# A minibinder along the edge of a universal stress protein

The starting design was an 89-residue minibinder, modeled with its fourth strand lying against an exposed strand of its target, a universal stress protein from Halobacteriales.

Target sequence: MYERILVPLDDSEESDAVLDHALDLAEAADARVRLLSVVDEKMMARDVTEDILFDRLEAAAEDTVEAGVATAEERGVDADGEVVHGKPYREILAAAEDADIVVIGTHGRRGVDKLLLGSVSEKVVRASPTPVLLVPVGRRGE

Starting binder: MSEMAKLIKQLIKESEALSVIFAVGDEIGEPYEISLDSVSKAVDELFRAGEKNPGADIVYLIFRFSDGSETVLRMSKEKFERALREIRQ

Modelled complex:
């Protein structure tokens, strides 16, 4: 039985669909949701010279998890949010140690490089100590 | 019955399709498609697939649902075989 659901989030439309699916599961299982936003260390390295840019990236990630928590609470689901810095797949796997299931998407929102999004999903699936629920996203109209 | 065995049994009943993949370290094998006609038949087929892969150390079970979502379970081959024995009993 699932009691704690990990939901990695970014600010994409795909994350909204993933969150909705995870909240459906949480309602059915009477589970709690942990929302995780990862500030990718590679994006920070490209813009290394300005504290203002770093603050904006962190603030955007905080806004993303806060919005997700508000959405969960509107549906009566207990949720908390966290922002971490690092490689997305590595941080997701570390958080998965304390979860009963991880919910992630399998496609980009506008047909963006599926290899990149699939690469994170593939790395998580290959190494996750916890069940992984893959939600198909980003193929509107097909 | 262990939590893994309970979960596998539940997912066999709820899913539209099941694939199993055996791996040796990072070398991922070809998928075996498993019949979902009954829990007993699915478990028998899973055991046979495992016997054909004696050198594998990791097993992935991939359950697909009618809405297109999938649940992936990753476990050691030993835990896989133990869970299957528990479902049979």
């Amino acid at each position: 039985m699932y009691e704690r659901i990990l939901v990695p989030l970014d600010d994409s439309e795909e994350s909204d669909a993933v969150l909705d699916h995870a909240l459906d599961l949480a309602e059915a299982a009477d589970a709690r949701v942990r929302l995780l936003s990862v500030v990718d260390e590679k994006m920070m390295a490209r813009d290394v010279t300005e504290d203002i840019l770093f603050d904006r990236l962190e603030a955007a990630a905080e806004d993303t998890v806060e919005a997700g928590v508000a959405t969960a609470e509107e549906r009566g689901v207990d949720a908390d949010g966290e922002v971490v810095h690092g490689k997305p797949y590595r941080e997701i796997l570390a958080a998965a140690e304390d979860a009963d299931i991880v919910v992630i998407g399998t496609h980009g929102r506008r047909g963006v490089d599926k290899l990149l999004l699939g690469s994170v999903s593939e790395k998580v699936v290959r190494a996750s100590p916890t069940p992984v629920l893959l939600v198909p996203v980003g193929r509107r109209g097909e | 019955m262990s939590e893994m065995a309970k979960l596998i049994k539940q997912l066999i009943k709820e899913s539209e399709a099941l694939s199993v993949i055996f791996a040796v370290g990072d070398e991922i094998g070809e998928p075996y498609e498993i019949s979902l006609d009954s829990v007993s038949k699915a478990v028998d087929e899973l055991f046979r697939a495992g016997e054909k892969n004696p050198g594998a150390d990791i097993v992935y079970l991939i359950f697909r649902f009618s809405d297109g979502s999938e649940t992936v379970l990753r476990m050691s081959k030993e835990k896989f075989e133990r869970a299957l024995r528990e479902i049979r009993q």

The strands paired through backbone hydrogen bonds, binder E70 with target L134 and binder V72 with target V132. The V72 side chain rested against target V125 and L134, while binder L73 met target P131. Nearby, binder Y60 and R74 hydrogen-bonded to the backbone of target R126, binder I28 and Y60 leaned on that arginine, and R74 touched target A127. From the binder's first helix, L7 reached target Y2.

The structures here were computed rather than measured, so every effect on binding is a prediction. Each mutant was built from, and compared with, the best design so far, called the incumbent.

## The pairing strand

With the starting design as the baseline, R74V lowered predicted affinity. The arginine, on the binder's fourth strand, had bonded to the backbone of target R126 and lain against A127. Valine, which is short and cannot hydrogen-bond through its side chain, instead touched target V125 and paired its backbone with V132 in a different pose. Since binder V72 had been the partner of V132, the strand seems to have slipped out of register.

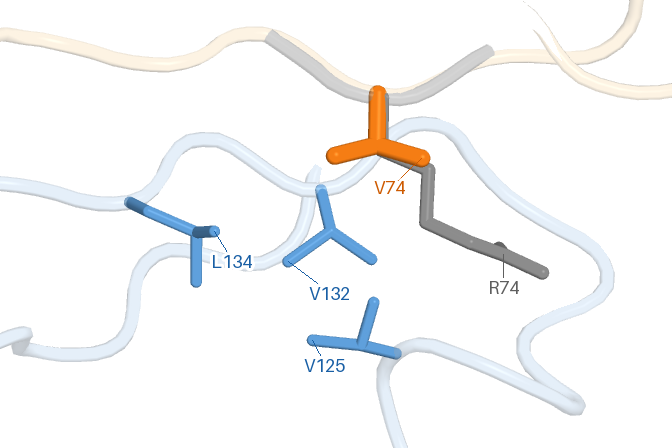
R74V near target V125, V132 and L134, with the old binder laid onto the new pose, the old side chain gray, the new one orange and target residues blue. These views use one predicted model apiece and draw its polar contacts as dashes; the text goes by what most predictions agree on, which may be fewer bonds.

The next mutant carried D26N in a binder loop and V72L on the pairing strand, and the predicted outcome was a steep decline. Binder residue 26 only grazed target R126 in either form. Leucine at 72 kept the backbone pairing and the contact with target V125 but lost the packing against L134. That suggests a poorer fit, although the two substitutions could not be separated here.

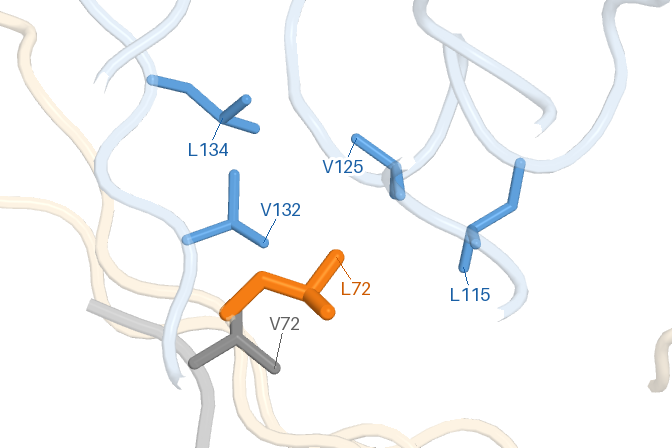
V72L with target L115, V125, V132 and L134.

Under E70K, predicted binding was severely impaired. The binder's glutamate had paired its backbone with target L134, whereas the lysine mutant could not be placed on the target with confidence. A long, positive side chain may be unwelcome here, but there were no reliable contacts to show why.

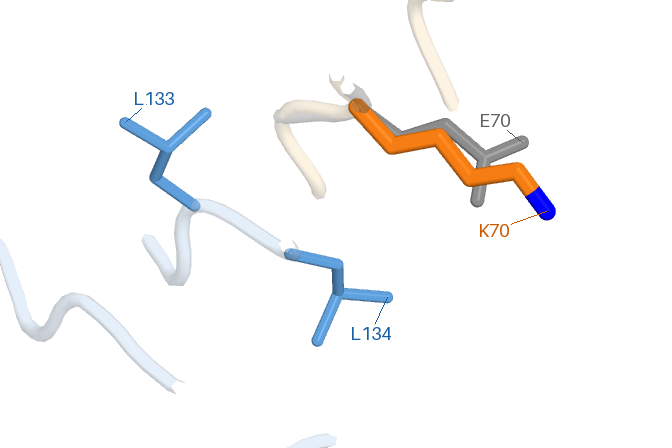
E70K, laid onto the earlier design's pose, beside target L133 and L134.

Once T71S was in the sequence, computed affinity was much lower. This threonine on the binder's pairing strand had brushed target Y2, P131, V132 and L133, and serine kept all but Y2. So small a difference does not explain the drop. Threonine's branched side chain favors strands, so it may have helped hold the binder's edge in shape.

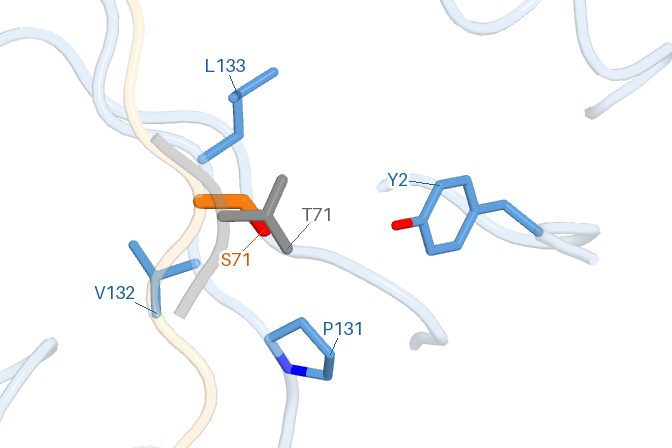
T71S with target Y2, P131, V132 and L133.

Given I28L and E70L, the mutant was expected to surpass the starting design in binding, and it became the incumbent. In the binder loop, L28 lay against target R126 as isoleucine had. L70 kept the backbone bond to target L134 and added nonpolar packing against it. Binder I62 also gained a contact with target L115, while binder V72 lost its contact with L134. Removing a charge beside a target leucine plausibly helped, but neither substitution can take the credit alone.

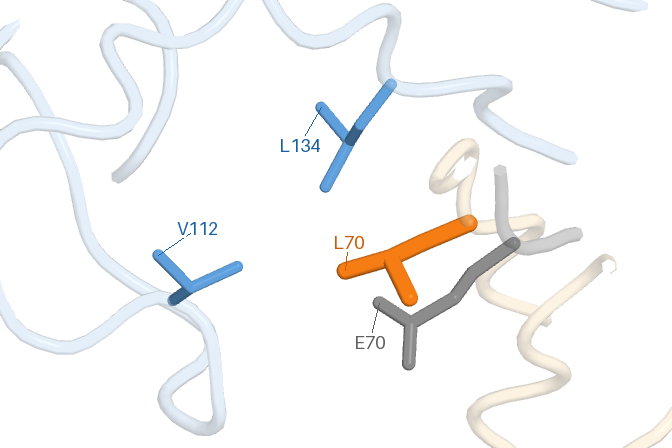
E70L with target V112 and L134.

## Where the strand meets the target's N-terminus

The combination of L11N and L73Y appeared detrimental to predicted binding. In the binder's first helix, L11 had skimmed target Y2, and asparagine made no lasting contact. On the strand, Y73 still rested on target P131 and added a hydrogen bond to Y2. That bond did not make up for whatever was lost, possibly the support both leucines gave the binder's own fold.

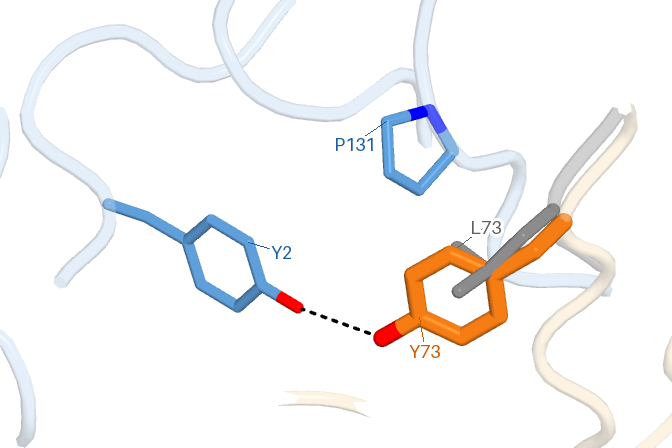
L73Y with target Y2 and P131.

## Between the strand and the target loop

Relative to the incumbent, L70A raised predicted affinity, and this mutant took over, carrying L28 and A70 forward. Alanine gave up leucine's packing on target L134 but kept the backbone bond. New contacts formed with a neighboring target loop: binder S19 hydrogen-bonded to the backbone of D113, binder I21 met K114, and binder L28 met L115. The likely reading is that a small side chain left room for this loop to settle against the binder.

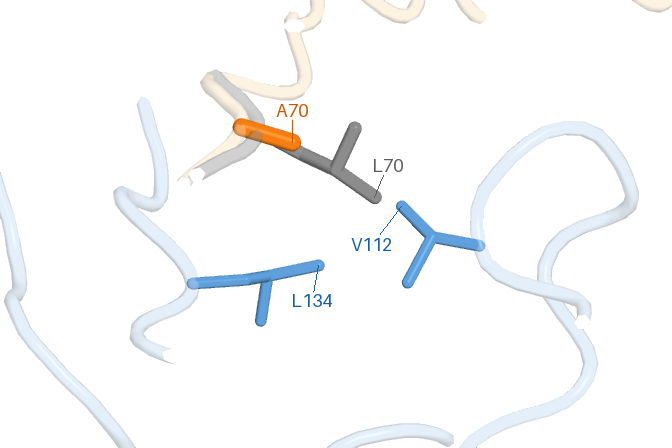
L70A with target V112 and L134.

A70L and V72I were then made together, and the modeled result was a large decline in binding. Binder L70 again packed against target L134. I72 kept target V125 and L134 but lost L115, which valine had reached in the incumbent. Binder P31 gained target V112, but binder S19 and I21 let go of target D113, K114 and L115. Extra bulk at either position may have displaced the loop.

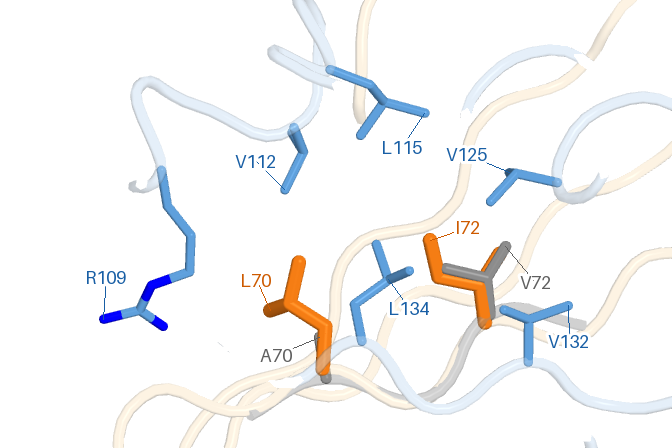
V72I and A70L with target R109, V112, L115, V125, V132 and L134.

Predicted binding under V72L alone was badly impaired. The binder's valine had nestled among target L115, V125 and L134, and leucine held only V125, along with the backbone pairing. A salt bridge from binder R64 to target D113 and a hydrogen bond from binder D67 to target H21 appeared, while the binder's S19 bond disappeared. Both residues are hydrophobic, so shape was probably the issue, with compact, strand-favoring valine suiting this cluster better.

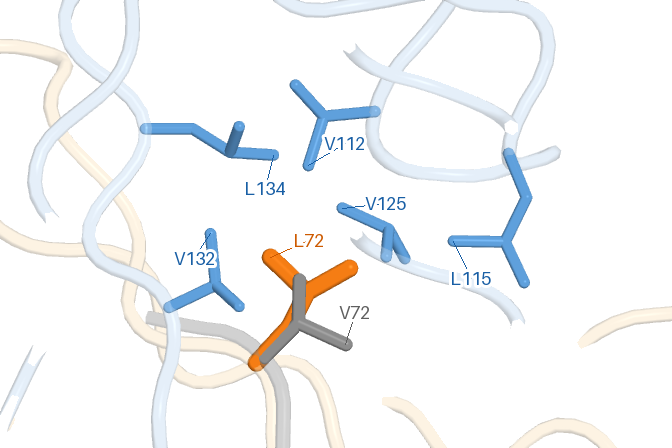
V72L with target V112, L115, V125, V132 and L134.

With Q10S and A70E in the sequence, expected affinity was far lower. Serine in the binder's helix lost the contact glutamine had made with target M1. E70 kept its backbone pairing, formed a salt bridge with target K114 and bonded to the backbone of G111. Binder P31 and I62 picked up target V112 and G111, respectively, but the S19 and I21 contacts with the loop vanished again. Glutamate seemed to hold the loop in a less favorable arrangement, though Q10S may have shared in the loss.

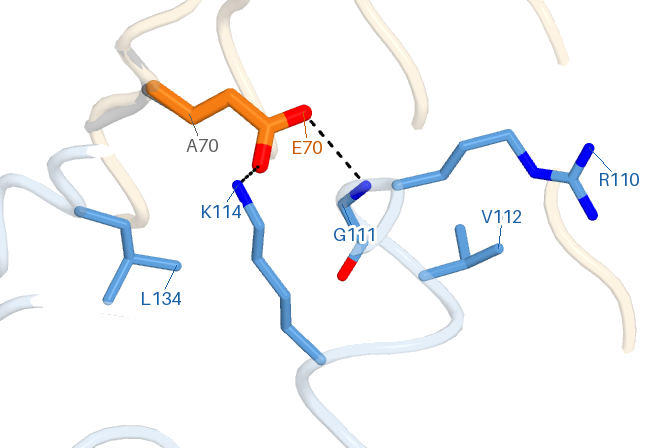
A70E with target R110, G111, V112, K114 and L134.

## The patch around target L115 and R126

Given Y60E, the mutant was predicted to fall far short of the incumbent. From the binder's third strand, tyrosine had covered target L115 and R126 and bonded to the arginine's backbone. Glutamate replaced all this with a salt bridge to R126, and binder S19 and I21 lost their hold on the target loop. Charge pairing was apparently a poor substitute for the broad surface of a ring.

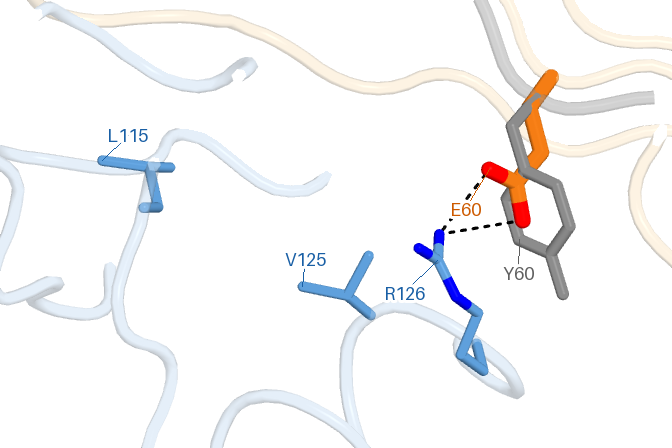
Y60E with target L115, V125 and R126.

Together, Y60K and V72L appeared highly detrimental to modeled binding. The original binder residues had both touched target L115, and without them no trustworthy pose emerged. Lysine would bring a positive charge near target R126, but V72L had been costly by itself, so the lysine's share was unclear.

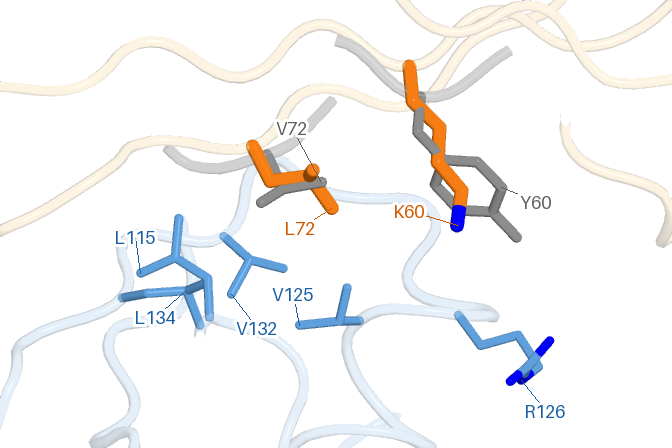
V72L and Y60K with target L115, V125, R126, V132 and L134.

## The rim of the interface

Against the incumbent, Q10E with V24T kept predicted affinity near baseline, and neither was carried forward. Glutamate lost the binder helix's Q10 contact with target M1, while binder loop residue 24 had no persistent target contact before or after. The Q10 contact thus looked dispensable, which also points toward A70E as the main cost in the earlier Q10S mutant.

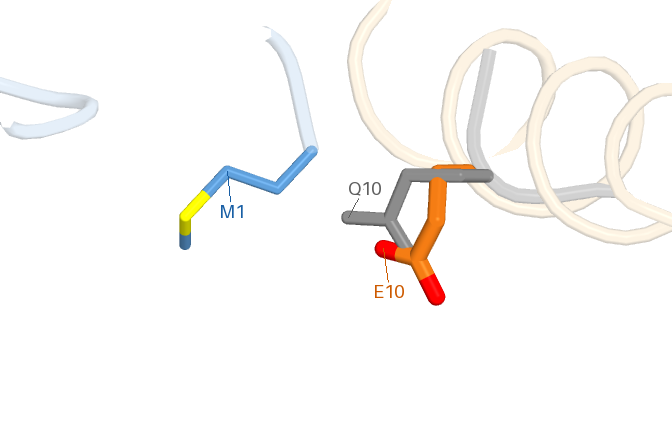
Q10E with target M1.

Another mutant combined L11F and R74S, and the computed outcome for binding was a decline. Binder F11 only skimmed target Y2, as leucine had, and binder L7 lost its packing there. Serine at 74 gave up arginine's bond to the target R126 backbone and its packing on R126 and A127, merely brushing V125, R126 and S128. As with R74V, a short side chain seemed to lack the reach, though L11F may have contributed.

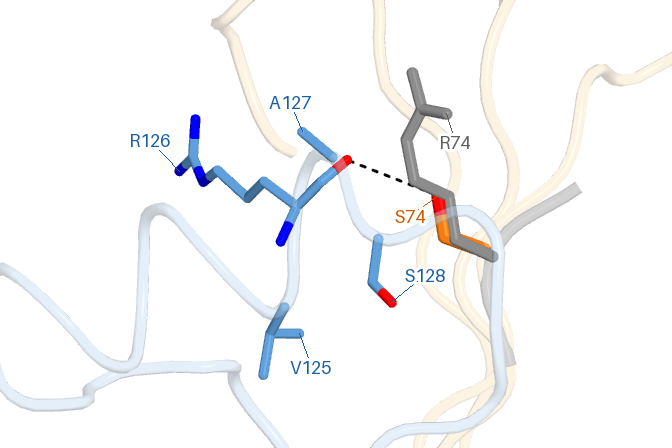
R74S with target V125, R126, A127 and S128.

Under D26G and Y60F, predicted binding was roughly preserved, and the incumbent stayed. Glycine lost the hydrogen bond that the backbone of binder D26 had made to target R126. Phenylalanine lost tyrosine's hydrogen bond but still covered target L115 and R126, while binder R74 stopped packing on R126. The ring at 60 therefore seemed to matter more than its hydroxyl.

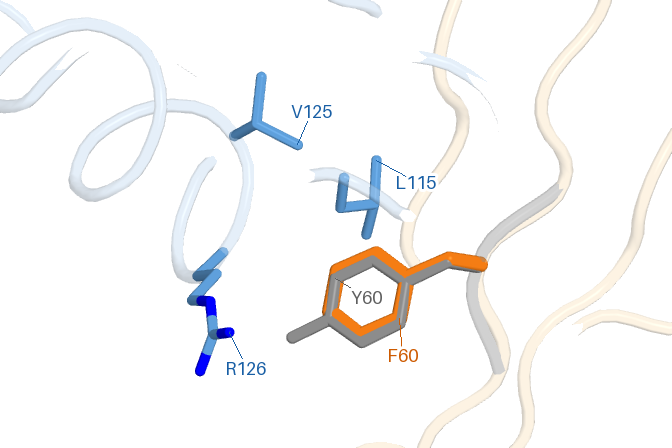
Y60F with target L115, V125 and R126.

D67I appeared unfavorable for predicted binding. In this binder loop, both residues only grazed target H21, R109 and P136, and farther away binder R74 lost its packing on target R126. The local contacts offer no clear explanation. Aspartate may simply suit an exposed turn better than isoleucine does.

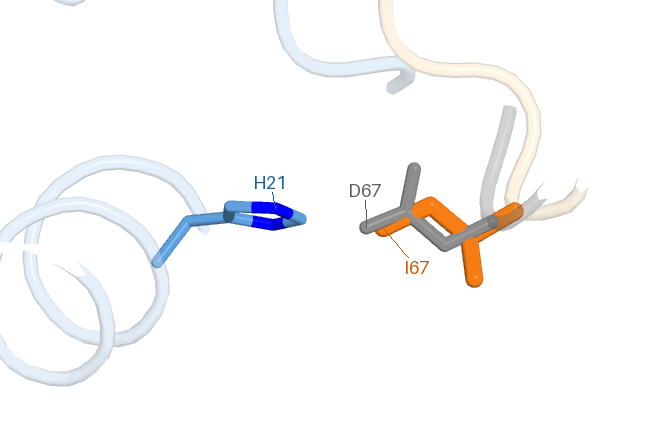
D67I with target H21.

## What the target wants from a binder

The best design overall came from the L70A mutant and differed from the start by I28L and E70A. Its predicted binding was far better than the starting design's, and its interface was modeled with confidence.

Final binder: MSEMAKLIKQLIKESEALSVIFAVGDELGEPYEISLDSVSKAVDELFRAGEKNPGADIVYLIFRFSDGSATVLRMSKEKFERALREIRQ

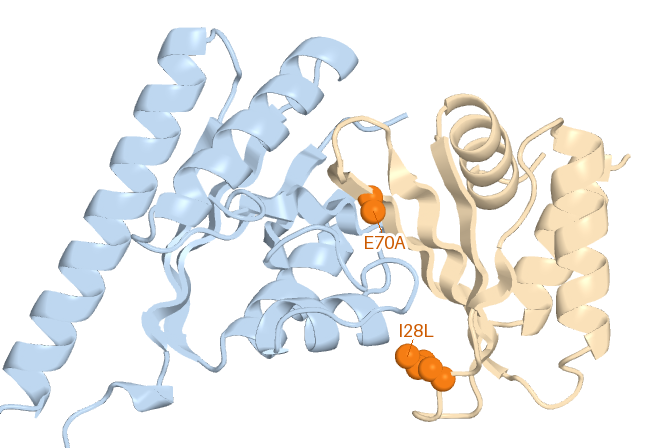
The whole final complex, with the target pale blue, the binder pale orange and the side chains that differ from the start as orange spheres.

The predictions favor a binder strand that pairs with target V132 and L134. Along it, they favor a small alanine at 70, threonine at 71, and valine at 72 to fit among target L115, V125 and L134. Leucine at 73 rested on target P131, and arginine at 74 had the length to reach target R126 and A127.

Beside the strand, they favor an aromatic ring at binder position 60 over target L115 and R126, flanked in the best design by L28 and I62. Binder S19 and I21 completed the hold on the target loop from D113 to L115, and several of the largest predicted losses came with that hold loosened.

The models argue against bulk or charge at binder position 70, leucine at 72, serine at 71, a charged residue in place of the ring at 60, short side chains at 74 and isoleucine at 67. Mutants that gained salt bridges while giving up close packing were all predicted to bind less well.